# Antibody substitutions against the SidC carrier domain

The target is the carrier domain of the nonribosomal peptide synthetase SidC from Aspergillus fumigatus.

Target sequence: SATETKIRDLTATFCGLDVVNVSKGTSFISLGIDSVTAIQFARKLRELQFEIVPSDIMRFPCVGALAEHVDERS

Starting antibody Fv, numbered sequentially along each chain: VH: EVQLVQSGAEVKKPGSSVKVSCKASGYTFTNDIMHWVRQAPGQGLEWIGEILLESDKTNYNQKFKDRATLTVDKSTSTAYMELSSLRSEDTAVYYCAREGVDIRTGGLTVIWGQGTLVTVSS VL: DIQMTQSPSSVSASVGDRVTITCKASQGIDIYLAWYQQKPGKSPKLLIYAGGRLASGVPSRFSDSGSGTDFTLTISSLQPEDFATYFCQQLYDKTLTFGGGTKVEIK

Structure prediction before any mutation:
């Protein structure tokens, strides 16, 4: 989805990775996004107009799950 | 080690603007976030807004969005907060605060400038 | 916006006392709370953040507890340098907000 693509691109940029190494099922924790860095990650997602808070990243812990959550709210 | 040095105290008349600078020393700007926070005399802390130092994207407290402007000059490693249409209730100490992650510990860091007193009086 | 309510507004204590300060959020913020110390005429200093992690150089007599809406800062044995005002700040929302502060004074 378009939401999934945007979140995937941001995740790759935030983690310093090539986007090909970020699948929709790859966990944020395995990429180094923990409870502390989730604060900054959520803020960057909000710059893309996604109303994400840090706890959402821990609850919906991969690109696919988070994108689905975002799409359900729209 | 990053230190933040703010511009000196200012006395302003109502209706004017003030621009406070916050210069980072010791390191260049990175993916960190610069916050601006004020504290009126004898009062608590009030968040004005933030600017992402790499992208220049801003997020403002709704209370200030029509009067505050946050900017960064990357060539001088200096962040700015401008507040317009000043009123006496804008009298406060204005702080910059840099939020980042300590690479040694992976923990959150927040480094504060020394504060800038802005006095608005007629 | 998420409102942060601190209590008490002030406390008088002696060196060696155990001091507790509470902070209540108007809605759930998970573990995303920070505590700051501010001495008169100085900028705030980060003490504790997100799930009770001590900031670098902060003595172990400082701790916090809580999640969701109710949080407590504890100073286990008050030292002379701990007389200051303490603020909580939520890190959860896009608009950051602070508690009103708790002044810890010498008895």

Nothing here is measured: every structure and every outcome is a prediction.

## Round 1: VH I33W

With VH I33W applied, predicted binding is greatly reduced. VH Ile33, in CDR-H1, rests against target Arg43, while the tryptophan variant has no reliable modelled pose. The double ring may be too bulky for this spot. The starting design remains the template.

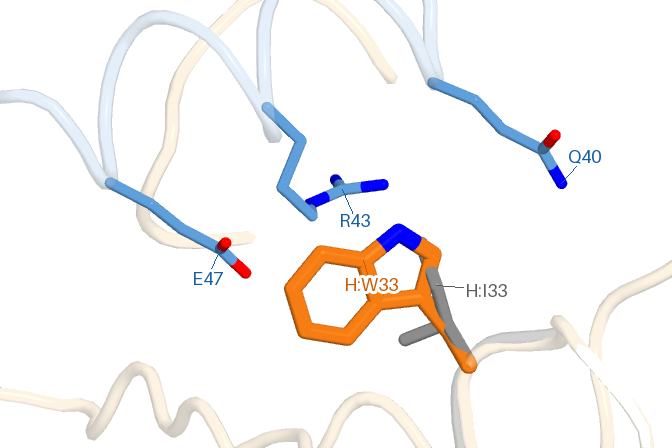
VH I33W overlaid on the template's pose near target Gln40, Arg43 and Glu47, with the old side chain gray, the new one orange and target residues blue. Here and below, any dashes link polar atoms that lie close in one sampled model; only those that persist from model to model count as bonds in the text.

## Round 2: VH L108Y/VL Y32A

The computed outcome for VH L108Y/VL Y32A, relative to the template, is a loss. VH Leu108 in CDR-H3 only grazes target Val36, whereas VL Tyr32 in CDR-L1 lies against target Ile39, Pro54 and Ser55. The variant cannot be placed with confidence. Removing that ring is a plausible cause, but the two substitutions cannot be judged separately.

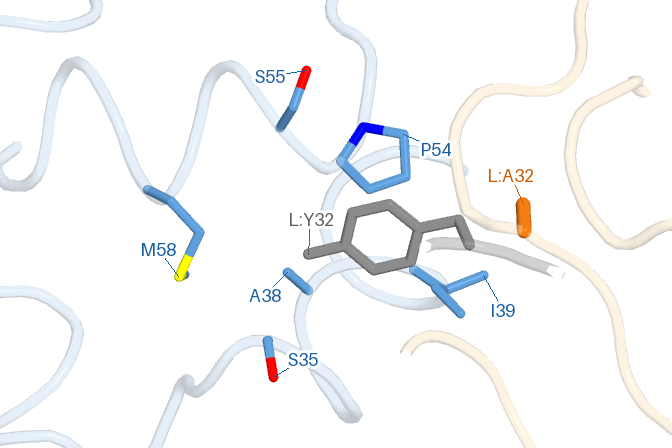
VL Y32A beside target Ile39, Pro54 and Ser55.

## Round 3: VH I33F/G106S

The VH I33F/G106S variant outperforms the template in predicted binding. Where VH Ile33 meets only target Arg43, phenylalanine spreads across the helical residues Gln40, Arg43, Lys44 and Glu47. In CDR-H3, VH Gly106 hardly reaches target Val36, but serine supplies a hydrogen bond to target Asp34.

Elsewhere, VH Val101 gains contact with target Phe14 and Gln40, while VH Glu50 ends up near the similarly charged target Glu47. A flat ring lying over long side chains and a hydroxyl facing a carboxylate could both help, so neither gets sole credit. Both enter the template.

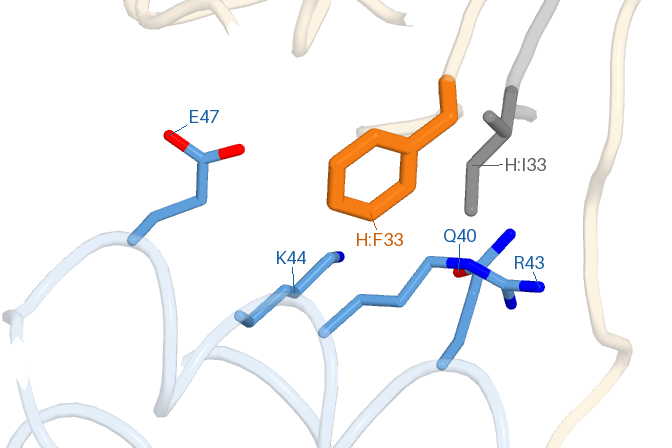
VH I33F with target Gln40, Arg43, Lys44 and Glu47.

## Round 4: VH F33Y

With VH F33Y in place, binding is expected to fall sharply. The pose shifts, and the ring leaves the target helix around Arg43 to contact target Val53 and Asp56, hydrogen bonding to the latter. VH Glu99 loses its backbone hydrogen bond to target Gln40, and VH Val101 parts from target Phe14. The original arrangement apparently accommodates the extra hydroxyl poorly, so phenylalanine stays.

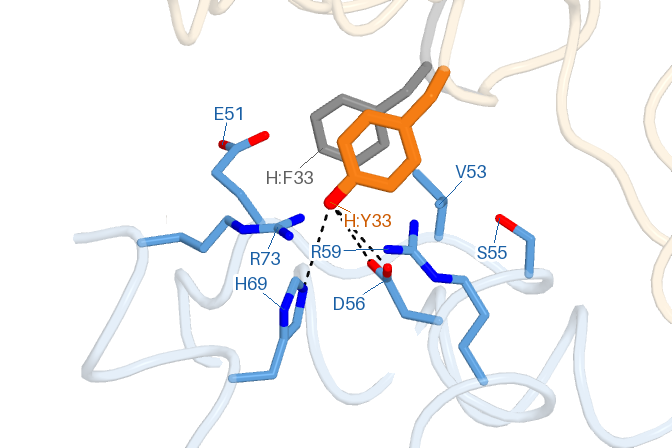
VH F33Y near target Val53 and Asp56, with the template overlaid on the new pose.

## Round 5: VH I103L

Against the template, the predicted result for VH I103L is a wash. VH Ile103 in CDR-H3 touches target Phe14, Gly32, Ile33 and Thr37. Leucine keeps target Phe14 and Thr37 and trades the others for Cys15. This patch seems to accept either hydrophobic shape, and the template keeps isoleucine.

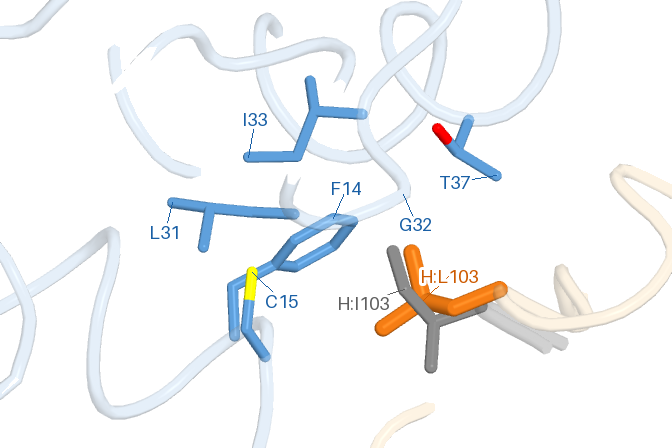
VH I103L among target Phe14, Cys15, Gly32, Ile33 and Thr37.

## Round 6: VL Y32N

The VL Y32N variant falls far short of the template in modelled binding. Tyrosine covers target Ile39, Pro54 and Ser55, and with asparagine no dependable pose emerges. A short polar amide probably cannot replace the broad surface that a ring offers isoleucine and proline.

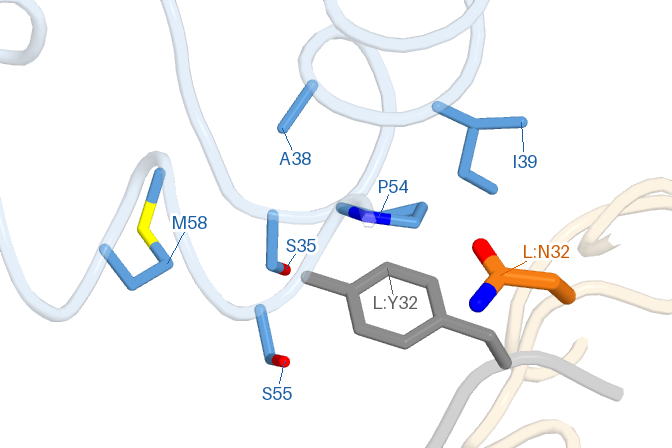
VL Y32N with target Ser35, Ile39, Pro54 and Ser55.

## Round 7: VH N31D

With VH N31D applied, predicted binding is maintained. Both residues at this CDR-H1 position make a backbone hydrogen bond to target Lys44, though the variant loses the contact between VL Arg53 and target Val36. A negative charge near the lysine brings no evident advantage, and the template is unchanged.

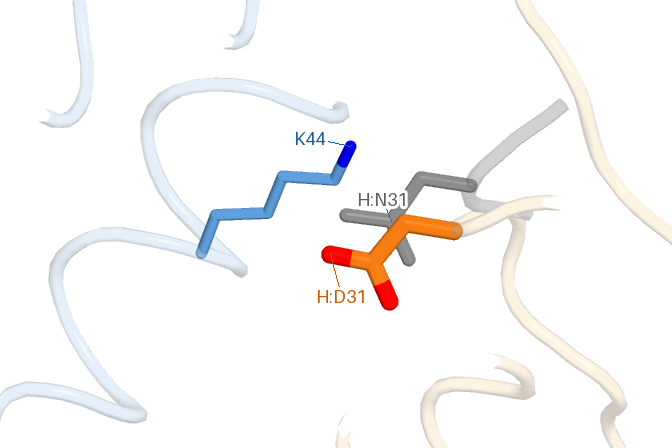
VH N31D next to target Lys44.

## Round 8: VL Y32I

The computed outcome for VL Y32I is a large loss against the template. The tyrosine's fit over target Ile39, Pro54 and Ser55 gives way to a complex of uncertain geometry. Hydrophobicity alone appears insufficient here, perhaps because a branched side chain lacks the ring's reach and flat face.

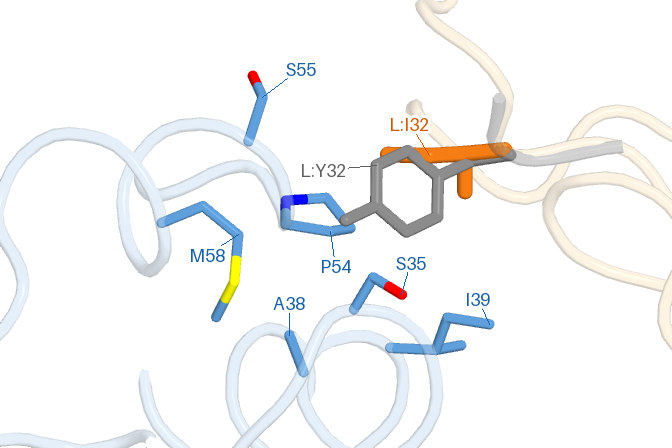
VL Y32I overlaid on the template's pose, near target Ile39, Pro54 and Ser55.

## Round 9: VH F33L/VL A50Y

The VH F33L/VL A50Y variant is predicted to underperform the template by a wide margin. VH Phe33 spans target Gln40, Arg43, Lys44 and Glu47, while VL Ala50 in CDR-L2 just brushes target Val36 and Ile39. The variant yields no trustworthy pose. Leucine might cover too little of the helix, tyrosine might crowd it, or both.

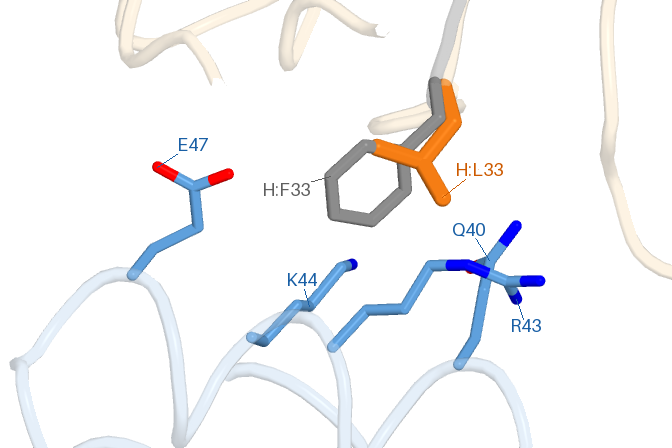
VH F33L overlaid on the template's pose, with target Gln40, Arg43, Lys44 and Glu47.

## Round 10: VH N31T

With VH N31T, modelled binding is enhanced. Threonine makes the same backbone hydrogen bond to target Lys44 as asparagine, so the contacts do not explain the gain. The substitution joins the template.

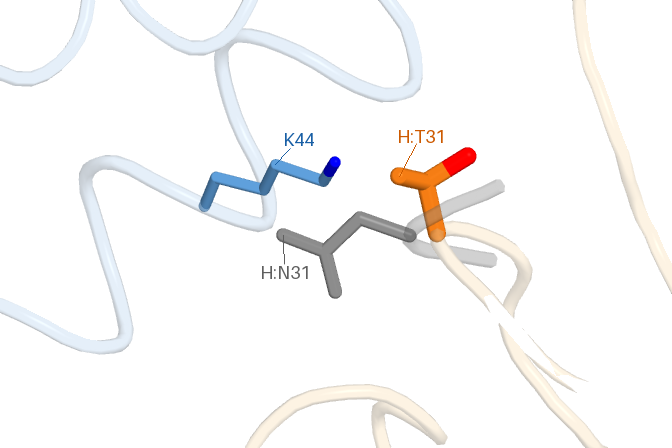
VH N31T beside target Lys44.

## Round 11: VH F33D

Compared with the template, VH F33D is a predicted loss. Aspartate forms salt bridges with target Arg43 and Lys44, and VH Thr31 picks up contact with target Phe14. However, the ring's packing across target Gln40, Arg43, Lys44 and Glu47 is gone. Charged side chains also have nonpolar stems, and covering them seems worth more here than pairing with their tips.

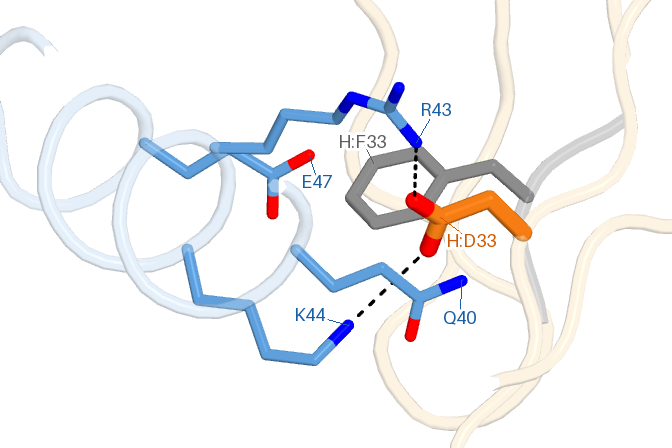
VH F33D facing target Gln40, Arg43, Lys44 and Glu47.

## Round 12: VL L96N

The VL L96N variant surpasses the template in computed binding. VL Leu96 in CDR-L3 scarcely meets target Arg43, whereas asparagine hydrogen bonds to it. VH Glu99 also settles against that arginine, although VL Lys94 loses its packing with target Arg46. An amide likely suits the charged end of an arginine better than a hydrocarbon does. The asparagine is carried forward.

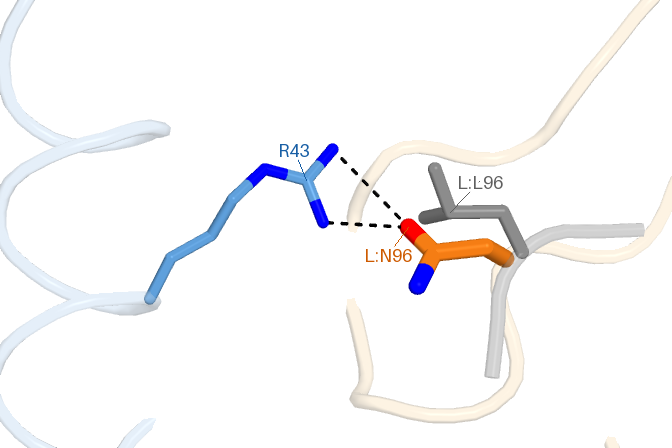
VL L96N with target Arg43.

## Round 13: VL K94L

With VL K94L applied, binding is expected to weaken. VL Lys94 in CDR-L3 forms a salt bridge with target Glu51, while leucine manages only a glancing contact with target Arg46. VL Tyr32 also loses its packing against target Ser35, and VL Tyr92 its hydrogen bond to target Ser55. The charge pair may help seat the neighboring loops, and lysine stays.

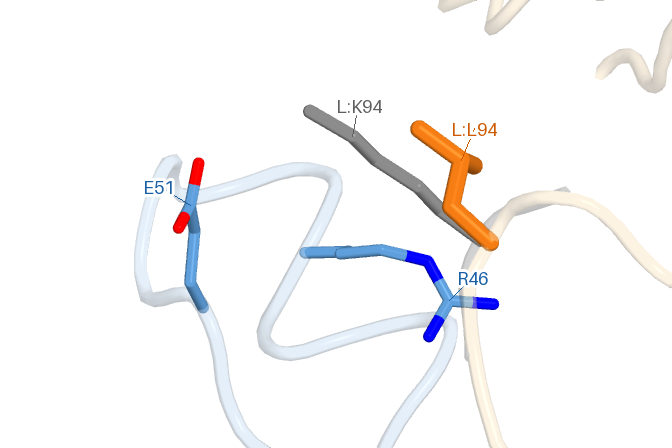
VL K94L near target Arg46 and Glu51.

## Round 14: VL Y32V

The predicted outcome for VL Y32V, set against the template, is a heavy loss. VL Tyr32 now hydrogen bonds to the backbone of target Ser35 and lies against that residue as well as target Ile39, Pro54 and Ser55. The valine variant has no convincing pose. As with isoleucine, the missing ring and hydroxyl are the likely reason.

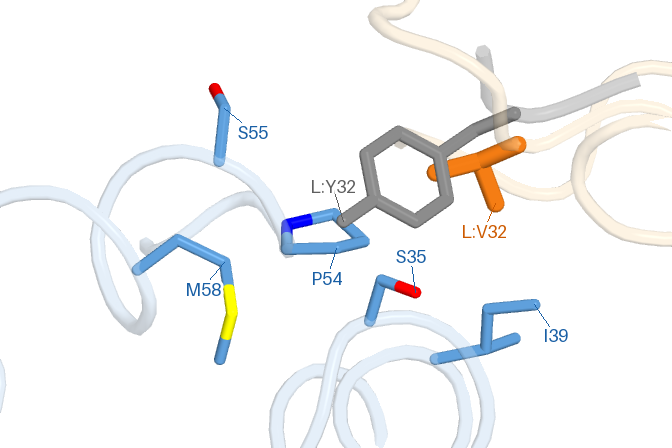
VL Y32V overlaid on the template's pose, with target Ser35, Ile39, Pro54 and Ser55.

## Round 15: VH L52D

The VH L52D variant improves on the template's predicted binding. VH Leu52 in CDR-H2 simply leans on target Lys44. Aspartate keeps that contact, adds a salt bridge to the lysine and touches target Glu47, despite their shared charge.

Hydrogen bonds appear from VH Ser55 to target Glu47 and from VL Arg53 to target Ser35, and VL Asp30 meets target Ser55. VH Thr31 loses its backbone bond to target Lys44, while target Glu47 no longer touches VH Phe33 or sits close to VH Glu50. The new polar pairings plausibly outweigh the costs, and this variant becomes the template.

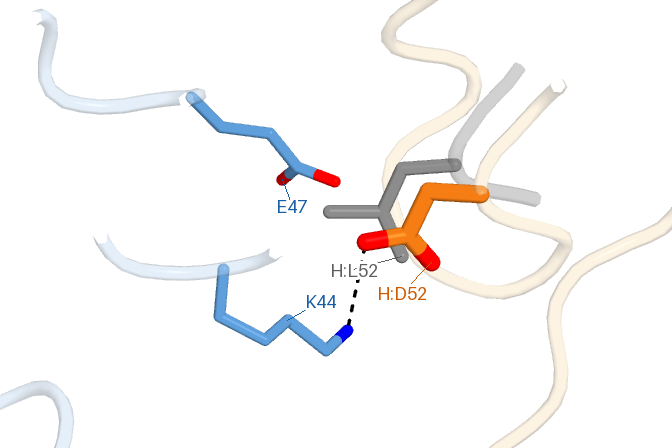
VH L52D beside target Lys44 and Glu47.

## Round 16: VH E50R

With VH E50R in place, computed binding drops steeply. VH Glu50 in CDR-H2 forms a salt bridge with target Arg43. The variant adopts a different pose, with its new arginine near another positive residue, target Arg59. Reversing the charge probably turns an attraction into a repulsion at the original site, so glutamate stays.

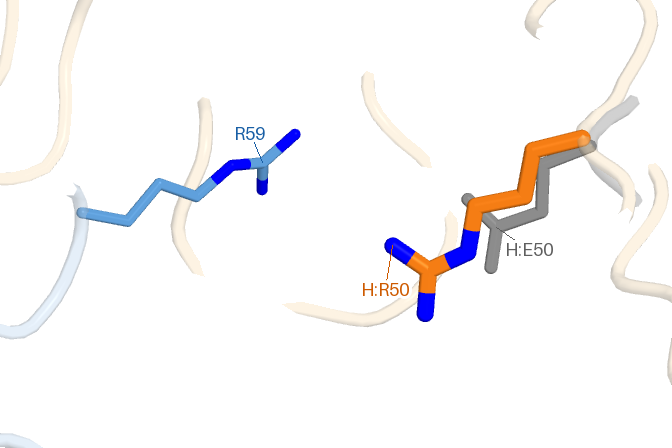
VH E50R near target Arg59, with the template overlaid on the new pose.

## The resulting design: VH N31T/I33F/L52D/G106S and VL L96N

The best design overall is the template from round 15, which has a confidently modelled interface and is predicted to bind far better than the start.

Its sequence: VH: EVQLVQSGAEVKKPGSSVKVSCKASGYTFTTDFMHWVRQAPGQGLEWIGEIDLESDKTNYNQKFKDRATLTVDKSTSTAYMELSSLRSEDTAVYYCAREGVDIRTSGLTVIWGQGTLVTVSS VL: DIQMTQSPSSVSASVGDRVTITCKASQGIDIYLAWYQQKPGKSPKLLIYAGGRLASGVPSRFSDSGSGTDFTLTISSLQPEDFATYFCQQLYDKTNTFGGGTKVEIK

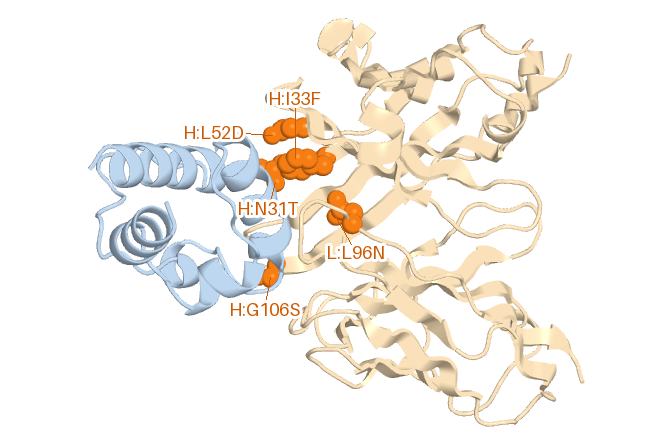
The whole final complex, with the target pale blue, the binder pale orange and side chains that differ from the start as orange spheres.

## What this target wants from a binder

The predictions favor acidic and polar partners around target Arg43 and Lys44. VH Glu50 and Glu99 form salt bridges with the arginine, and VL Asn96 adds a hydrogen bond. VH Asp52 and Glu54 pair with the lysine.

They also favor two particular rings: phenylalanine at VH 33, across target Gln40, Arg43 and Lys44, and tyrosine at VL 32, over target Ser35, Ile39, Pro54 and Ser55. Around these, VH 103 takes isoleucine or leucine against target Phe14 and Thr37, VH 31 does best with threonine, and VL 94 prefers lysine to leucine. VH Ser106 offers a hydrogen bond to target Asp34, though its separate contribution is untested.

The predictions argue against a positive charge at VH 50, a smaller nonaromatic residue at VL 32, and tryptophan, tyrosine or aspartate at VH 33.